# Designing a minibinder for the antirestriction protein KlcA from Xenorhabdus

Target sequence: MLSGIEPITKKEIRYDRMLAFLPRHFGHYFMNAETYLYNWMDRYAEDYNGDSYSYYELSNQSILICPDSGYSLWSENGSSFKDLSPEQVGITATLFLLNHFIFKTYEQEPKMSEQFSQKYEGLMDYGAGLGQEIWTPIRALID

Starting design: QMSSFQKDYMELVKYYEDYDFSESDEEFLKLIRKMVKDHPKDKHVKSLLRKMIKIFKENGANEELIKELEKLLEKN

In silico complex, binder last:
Amino acid sequence: MLSGIEPITKKEIRYDRMLAFLPRHFGHYFMNAETYLYNWMDRYAEDYNGDSYSYYELSNQSILICPDSGYSLWSENGSSFKDLSPEQVGITATLFLLNHFIFKTYEQEPKMSEQFSQKYEGLMDYGAGLGQEIWTPIRALID
Amino acid sequence: QMSSFQKDYMELVKYYEDYDFSESDEEFLKLIRKMVKDHPKDKHVKSLLRKMIKIFKENGANEELIKELEKLLEKN
């Protein structure tokens, strides 16, 4: 039995730091990030009509934003999955969110774009580590 | 350059990080009401109110405060 490879862990951002999460990770884009996330959920999450969210920082310096409920998701690549968990929905939505800001900031703010890219890769690593049953729908949706 | 709502939000964050929830919620609530009043059509007001309701519930705020926030959320 192998040991010595640390799993990536998530730490929930509690009430005393919740308002600062988006400014901390998205800088002056923090309201645009929130708009993008909510528009994404409106479009791709079945029966979504607003939700509360939980915010996480990962041990590899990435982030995760999860709705409190699960949803069925579809994506423009033709993938569709029913009854995904809050974490599966969160990983999928956060990956799309980060990807959007990688390309939004690429030309004018390349240091910020690199930070988003590192977060994207860190969240990919986290999701892949959750096991095939959990990860396969997420991977298909973002492909 | 940050929008008016973003500037007000960052002021709320600054106050919030130094706030002692064991003392009183009234000053915090005054700031929230001001943001709702000053930005009546901003779509981020609902998100702010959902966050505030969650925060106050986790701090054990009284039911009347939470009801006020929930009414504000319904209105917007």
């Amino acid at each position: 039995m192998l040991s010595g490879i640390e799993p990536i862990t998530k730490k929930e951002i509690r009430y005393d730091r919740m308002l600062a999460f988006l400014p901390r990770h998205f800088g002056h884009y923090f309201m645009n990030a929130e708009t993008y996330l909510y528009n994404w959920m409106d479009r791709y999450a079945e029966d979504y009509n607003g939700d509360s969210y939980s915010y996480y920082e990962l041990s590899n310096q990435s982030i995760l934003i999860c709705p409190d409920s699960g949803y069925s998701l579809w994506s423009e690549n033709g993938s569709s999955f029913k009854d995904l968990s809050p974490e599966q929905v969160g990983i999928t939505a956060t990956l799309f969110l980060l990807n959007h800001f990688i390309f939004k900031t690429y030309e004018q703010e390349p240091k910020m774009s690199e930070q988003f890219s590192q977060k994207y890769e860190g969240l990919m690593d986290y999701g892949a580590g959750l096991g095939q049953e959990i990860w396969t729908p997420i991977r298909a949706l973002i492909d | 350059q940050m929008s008016s709502f973003q500037k007000d939000y960052m002021e709320l964050v600054k106050y919030y990080e130094d706030y002692d929830f064991s003392e009183s919620d009234e000053e915090f609530l005054k700031l929230i009401r001001k943001m709702v009043k000053d930005h009546p059509k901003d779509k981020h007001v609902k998100s702010l109110l959902r966050k505030m309701i969650k925060i106050f519930k986790e701090n054990g705020a009284n039911e009347e405060l939470i009801k006020e926030l929930e009414k504000l959320l319904e209105k917007n």

All structures and binding effects here are computed estimates that still need experimental confirmation.

## 1. What does F5A+K54E do to the starting design?

Predicted binding is far weaker, so the starting design remains the current lead. No reliable binding pose emerges. In helix 1, alanine shortens the side chain that rests on target M31. In helix 3, glutamate reverses the charge that pairs with target D68, at a position that also hydrogen-bonds to target S54 and the Y53 backbone. Either substitution could be responsible.

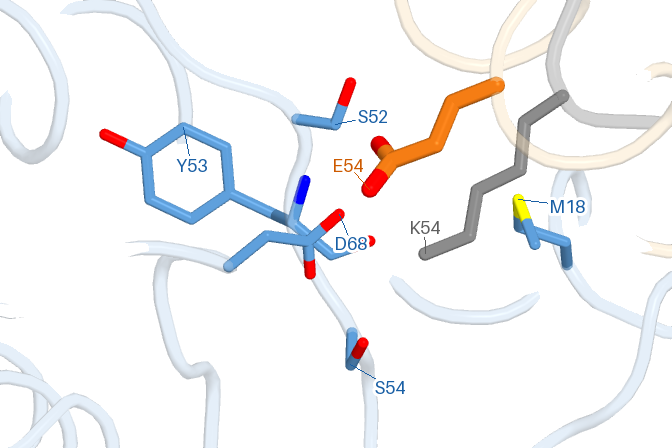
K54E laid onto the current lead's pose near target M18, Y53, S54 and D68, with the old side chain gray, the new one orange and target residues blue. Throughout, dashed lines are the polar contacts of just the one model drawn; the text counts only contacts that most of the models share.

## 2. How does H44N+S47N fare?

This helix 3 pair is expected to hurt and is dropped. Binder N44 still reaches target M31 and T35 but loses histidine's hold on E34. Binder N47 touches target Y38 without serine's hydrogen bonds to E34 and Y38. The loosened grip on target E34 may explain the decline.

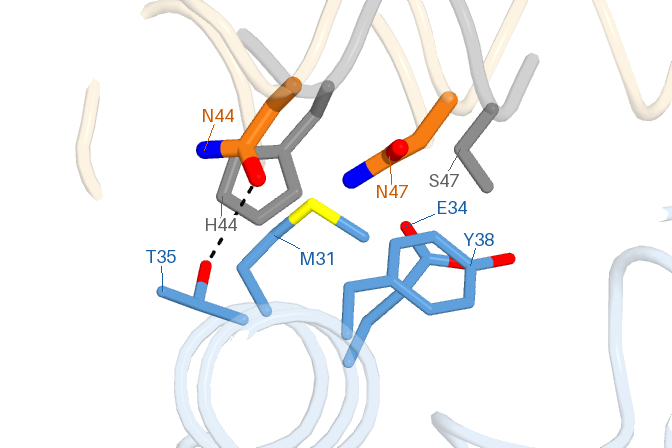
H44N+S47N beside target M31, E34, T35 and Y38.

## 3. What happens with Y16V+E68Q?

It is predicted to impair binding, so the current lead stands. In helix 1, valine still touches target D16 and L19, but tyrosine's hydrogen bonds to the target's Y15 and D16 backbone disappear. Binder position 68, in helix 4, has no lasting target contact either way, making the lost tyrosine the likelier cause.

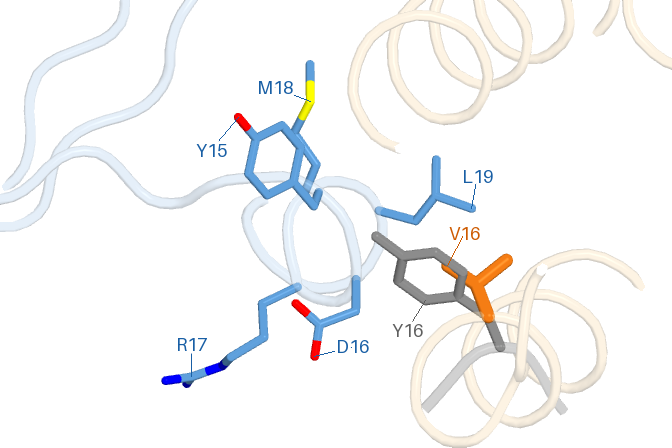
Y16V beside target Y15, D16 and L19.

## 4. What is the effect of H44W+L48M?

Predicted binding is weaker, and neither substitution is kept. Tryptophan lies against target M31 and E34 but gives up histidine's hydrogen bonds to E34 and T35, suggesting that bulk cannot replace them. Binder M48 loses leucine's faint contact with target L19, and the salt bridge from binder K54 to target D68 also breaks.

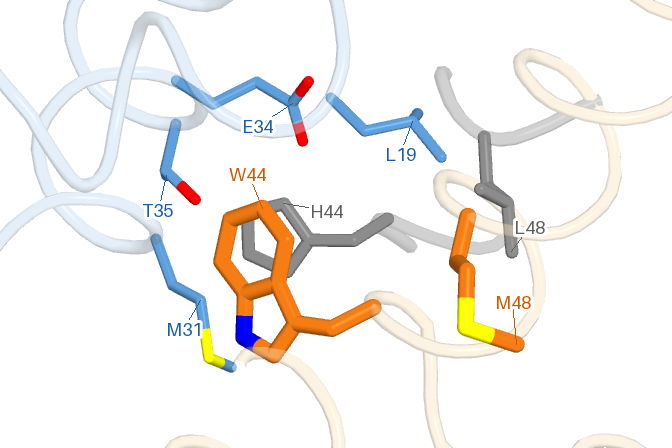
H44W+L48M near target L19, M31, E34 and T35.

## 5. What does F21L+I55N do?

The pair is expected to hurt, leaving the current lead in place. In the binder's loop, L21 no longer reaches target Y15. In helix 3, N55 retains target Y15 but lets go of M18 and L19. A polar amide probably suits this hydrophobic patch less well than isoleucine.

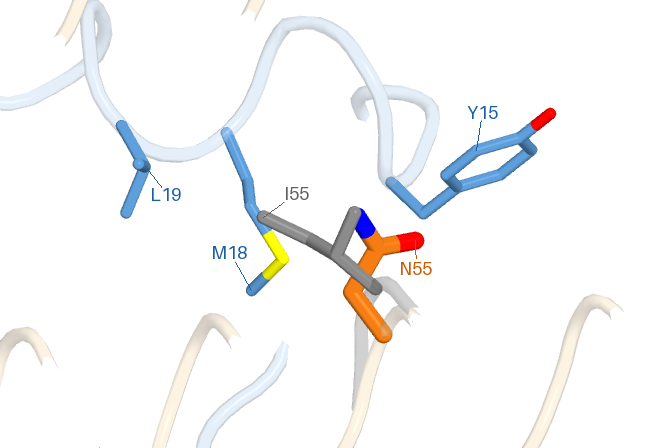
I55N beside target Y15, M18 and L19.

## 6. How does I55L+N59H compare?

Predicted binding is essentially unchanged, and the current lead stays. Leucine covers target Y15, M18 and L19 as isoleucine does, suggesting that hydrophobic character matters more here than branching. Further along helix 3, binder H59 only grazes target Y15, while binder Y16 gains contact with that ring.

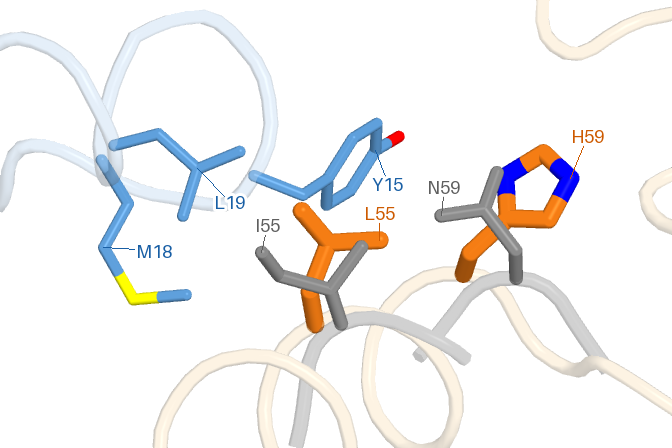
I55L+N59H beside target Y15, M18 and L19.

## 7. What comes of S47N+M52Y?

It is predicted to impair binding severely and is discarded. The model finds no convincing pose. Binder M52 in helix 3 normally leans on target L19, where a rigid tyrosine ring may not fit. Serine's bonding to target E34 and Y38 is altered too, so the causes cannot be separated.

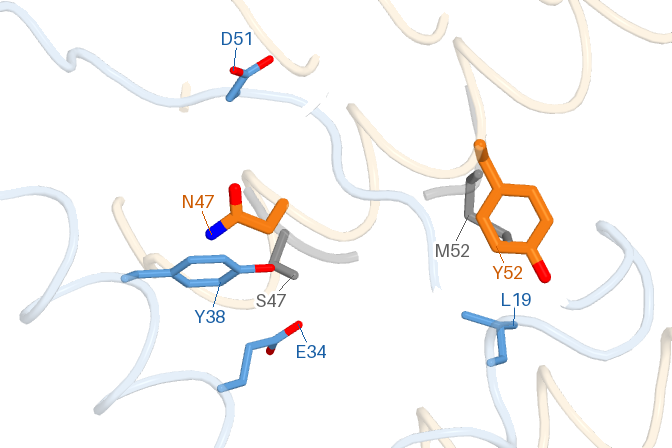
S47N+M52Y near target L19, E34, Y38 and D51.

## 8. What does F21M+E58D change?

Little changes in predicted binding, so the current lead is retained. Binder M21 loses target Y15, whereas D58 in helix 3 keeps both that contact and the negative charge. Binder N59 gains a hydrogen bond to target Y15, while binder Y16 and K54 lose hydrogen bonding. The ring at binder position 21 appears dispensable here.

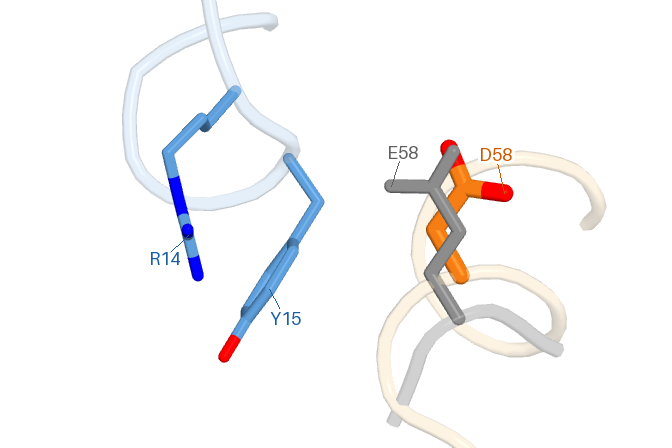
E58D beside target R14 and Y15.

## 9. Where does Y9E+M10S lead?

Predicted binding falls sharply, with no dependable pose, and the design is dropped. In helix 1, the original residues together cover target L19, P23 and F30, and binder Y9 hydrogen-bonds to the target's L19 backbone. A charged glutamate and a small serine are probably poor partners for this nonpolar surface.

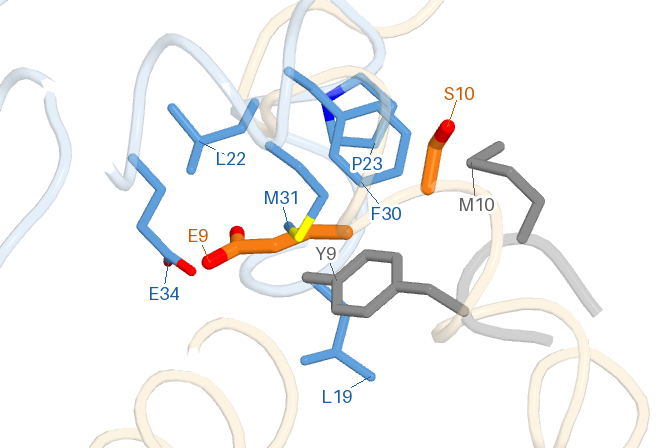
Y9E+M10S laid onto the current lead's pose near target L19, P23, F30 and M31.

## 10. How does S47R+E58Q perform?

This pair is expected to hurt greatly and is set aside. Arginine touches target Y38 but neither preserves serine's hydrogen bonds nor forms a salt bridge with target E34. Binder Q58 loses target Y15. Contacts with target M18 and L19 also thin, suggesting a wider disturbance.

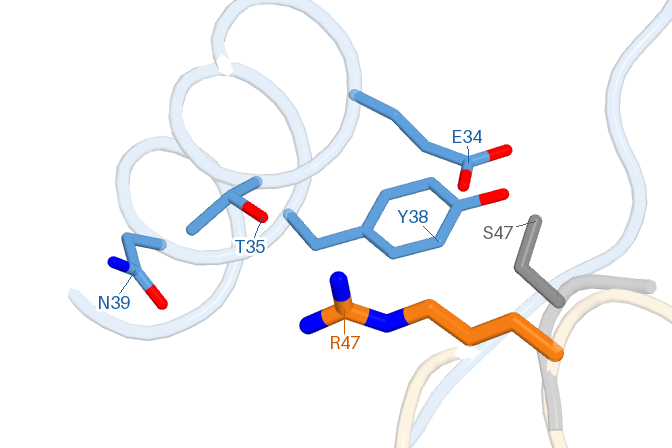
S47R near target E34, T35, Y38 and N39.

## 11. What follows from Q6S+L48N?

Predicted binding is much weaker, and the current lead holds. No trustworthy pose remains. Serine may be too short to reach target F30 and M31 from helix 1 as glutamine does. Binder L48 only brushes the target, so making it polar might instead disturb the binder's own core.

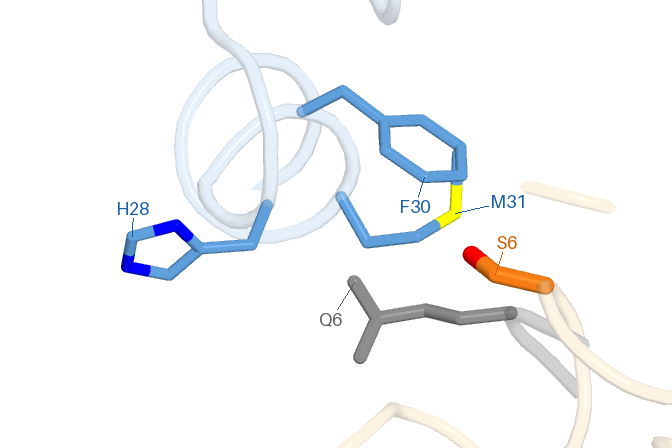
Q6S laid onto the current lead's pose near target H28, F30 and M31.

## 12. What about M10Y+L48V?

It is predicted to impair binding strongly, yields no reliable pose and is not kept. Tyrosine may crowd target P23 and F30, where flexible methionine fits. Valine is smaller than leucine and less favorable in a helix, which could unsettle helix 3.

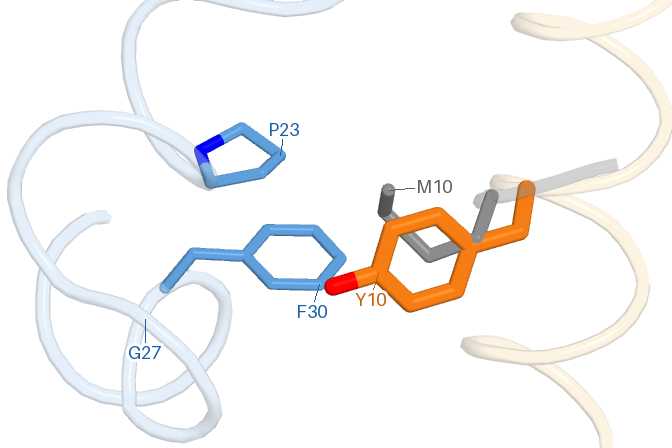
M10Y beside target P23, G27 and F30.

## 13. What does Q6E+S47N bring?

This design is predicted to improve binding and becomes the current lead. Glutamate keeps glutamine's reach to target F30 and M31 but loses the hydrogen bond to the H28 backbone. Binder N47 nestles against target E34 and Y38 and hydrogen-bonds to E34, while binder Y16 gains target Y15. S47N also appears in designs 2 and 7, so its partner substitution evidently matters, though neither one here is tested alone.

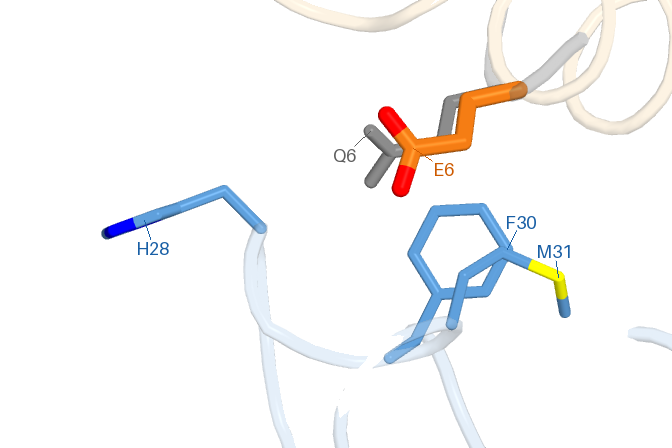
Q6E beside target H28, F30 and M31.

## 14. How does L12W+E58L turn out?

Predicted binding is far weaker than for the new current lead, so the pair is dropped. Binder W12 in helix 1 still touches target L19. Binder L58 keeps target Y15 and removes a negative charge close to target E12, which would ordinarily be favorable. The contacts do not explain this loss.

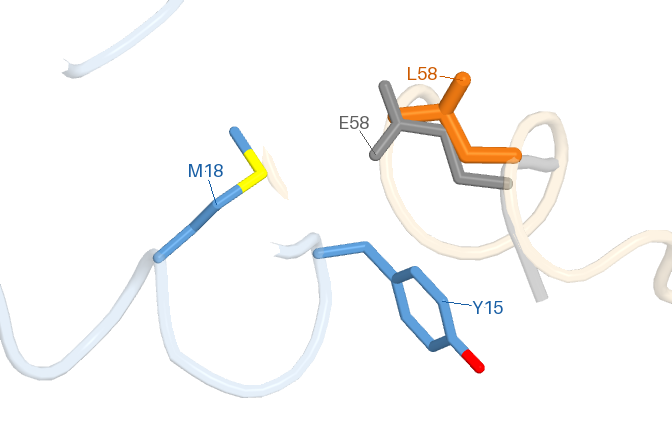
E58L beside target Y15 and M18.

## 15. What results from L48A+N59D?

The pair is expected to hurt badly, and the current lead stays. No credible pose is found. Alanine may leave a gap inside the binder. Aspartate adds a negative charge beside binder E58, replacing an amide that in the current lead hydrogen-bonds to target Y15. Either could contribute.

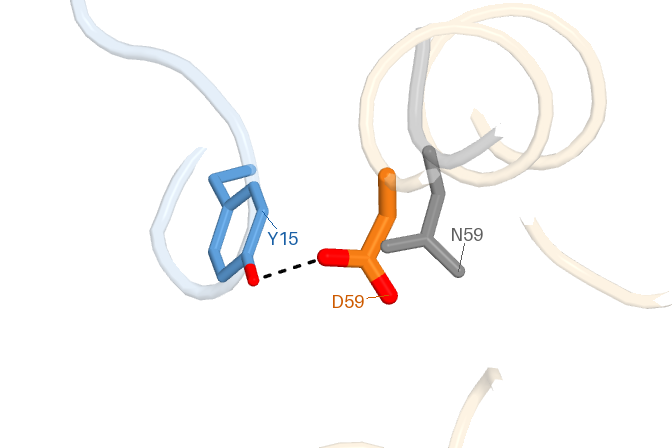
N59D beside target Y15.

## 16. What does E17M+N59A do?

It is expected to help, and this design takes over as the current lead. In helix 1, methionine lies against target R17, where glutamate has no lasting contact, and neighboring binder Y16 gains a hydrogen bond to the target's L19 backbone. Binder A59 touches target Y15 without asparagine's hydrogen bond, and binder N47 loses its bond to target E34. The gains around target R17 and L19 may outweigh these losses, though the substitutions are only tested together.

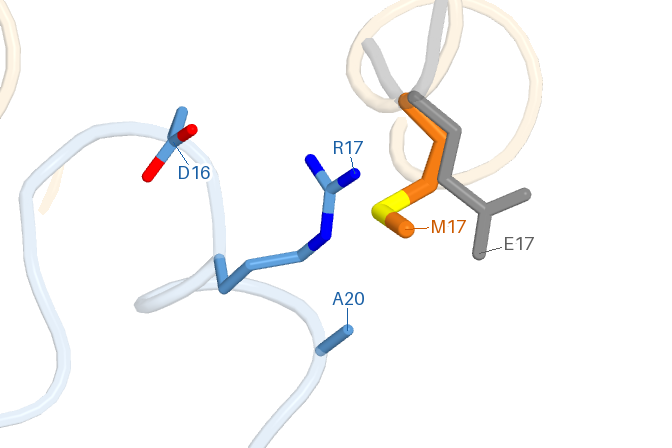
E17M beside target D16, R17 and A20.

## 17. How does V13M+R50K fare?

Predicted binding drops steeply, so neither substitution is carried forward. In helix 1, methionine extends beyond target L19 to A20 and P23, while lysine in helix 3 loses arginine's contact with target G50 and D51. The binder shifts, and its Y9 and L12 leave target L19. The longer side chain may wedge helix 1 out of place, or arginine may be a needed anchor.

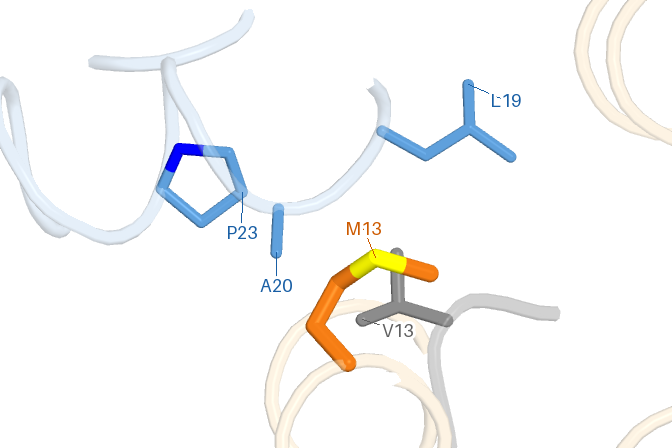
V13M beside target L19, A20 and P23.

## 18. What is the effect of Y9H+A59L?

It is predicted to impair binding greatly, and the current lead stands. Histidine keeps target F30 and M31 but loses both the packing against L19 and the hydrogen bond to its backbone. Leucine touches target Y15 just as alanine does, so the shorter ring at binder position 9 is the likelier cause.

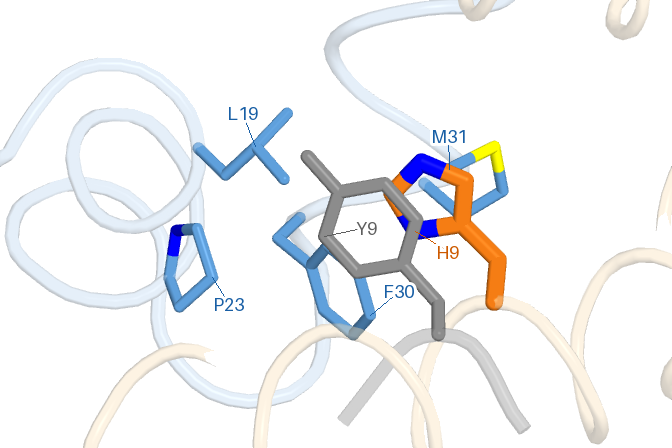
Y9H near target L19, P23, F30 and M31.

## The best design and what KlcA wants from a binder

Design 16 is the best overall. It carries Q6E+E17M+S47N+N59A, and its predicted binding is far stronger than the starting design's, with a confidently modelled interface.

Final sequence: QMSSFEKDYMELVKYYMDYDFSESDEEFLKLIRKMVKDHPKDKHVKNLLRKMIKIFKEAGANEELIKELEKLLEKN

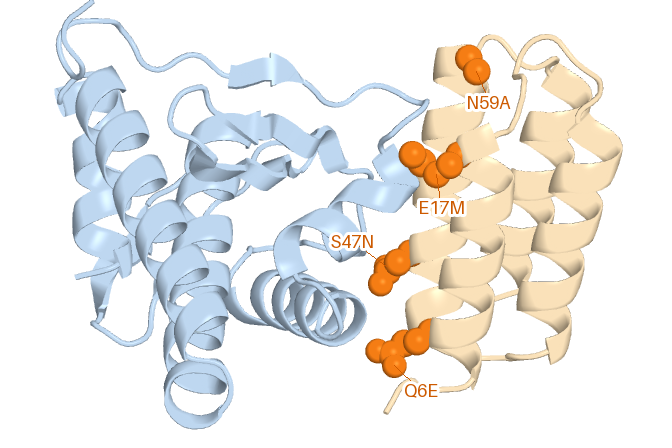
The whole final complex, with the target pale blue, the binder pale orange and side chains that differ from the start as orange spheres.

The predictions favor hydrophobic cover around target L19, supplied by binder L12, V13, M52 and isoleucine or leucine at 55. They also favor tyrosines at binder positions 9 and 16, which combine packing with hydrogen bonds to the target backbone. Binder F5, E6 and M10 extend the cover across target P23, F30 and M31, and M17 adds contact with target R17.

On helix 3, the favored pattern is histidine at 44 for target T35, a compact polar residue at 47 beside target E34 and Y38, and arginine at 50 against target G50 and D51. Lysines at 51 and 54 pair with target E34 and D68. Next to target Y15, the binder does best with an acidic residue at 58, and alanine suffices at 59.

The predictions argue against polar replacements on the hydrophobic patches, extra bulk at binder positions 10, 12, 13 and 52, reversing the charge at 54, and replacing L48 despite its slight target contact. Because every substitution is tested in a pair, these preferences for individual positions remain inferences.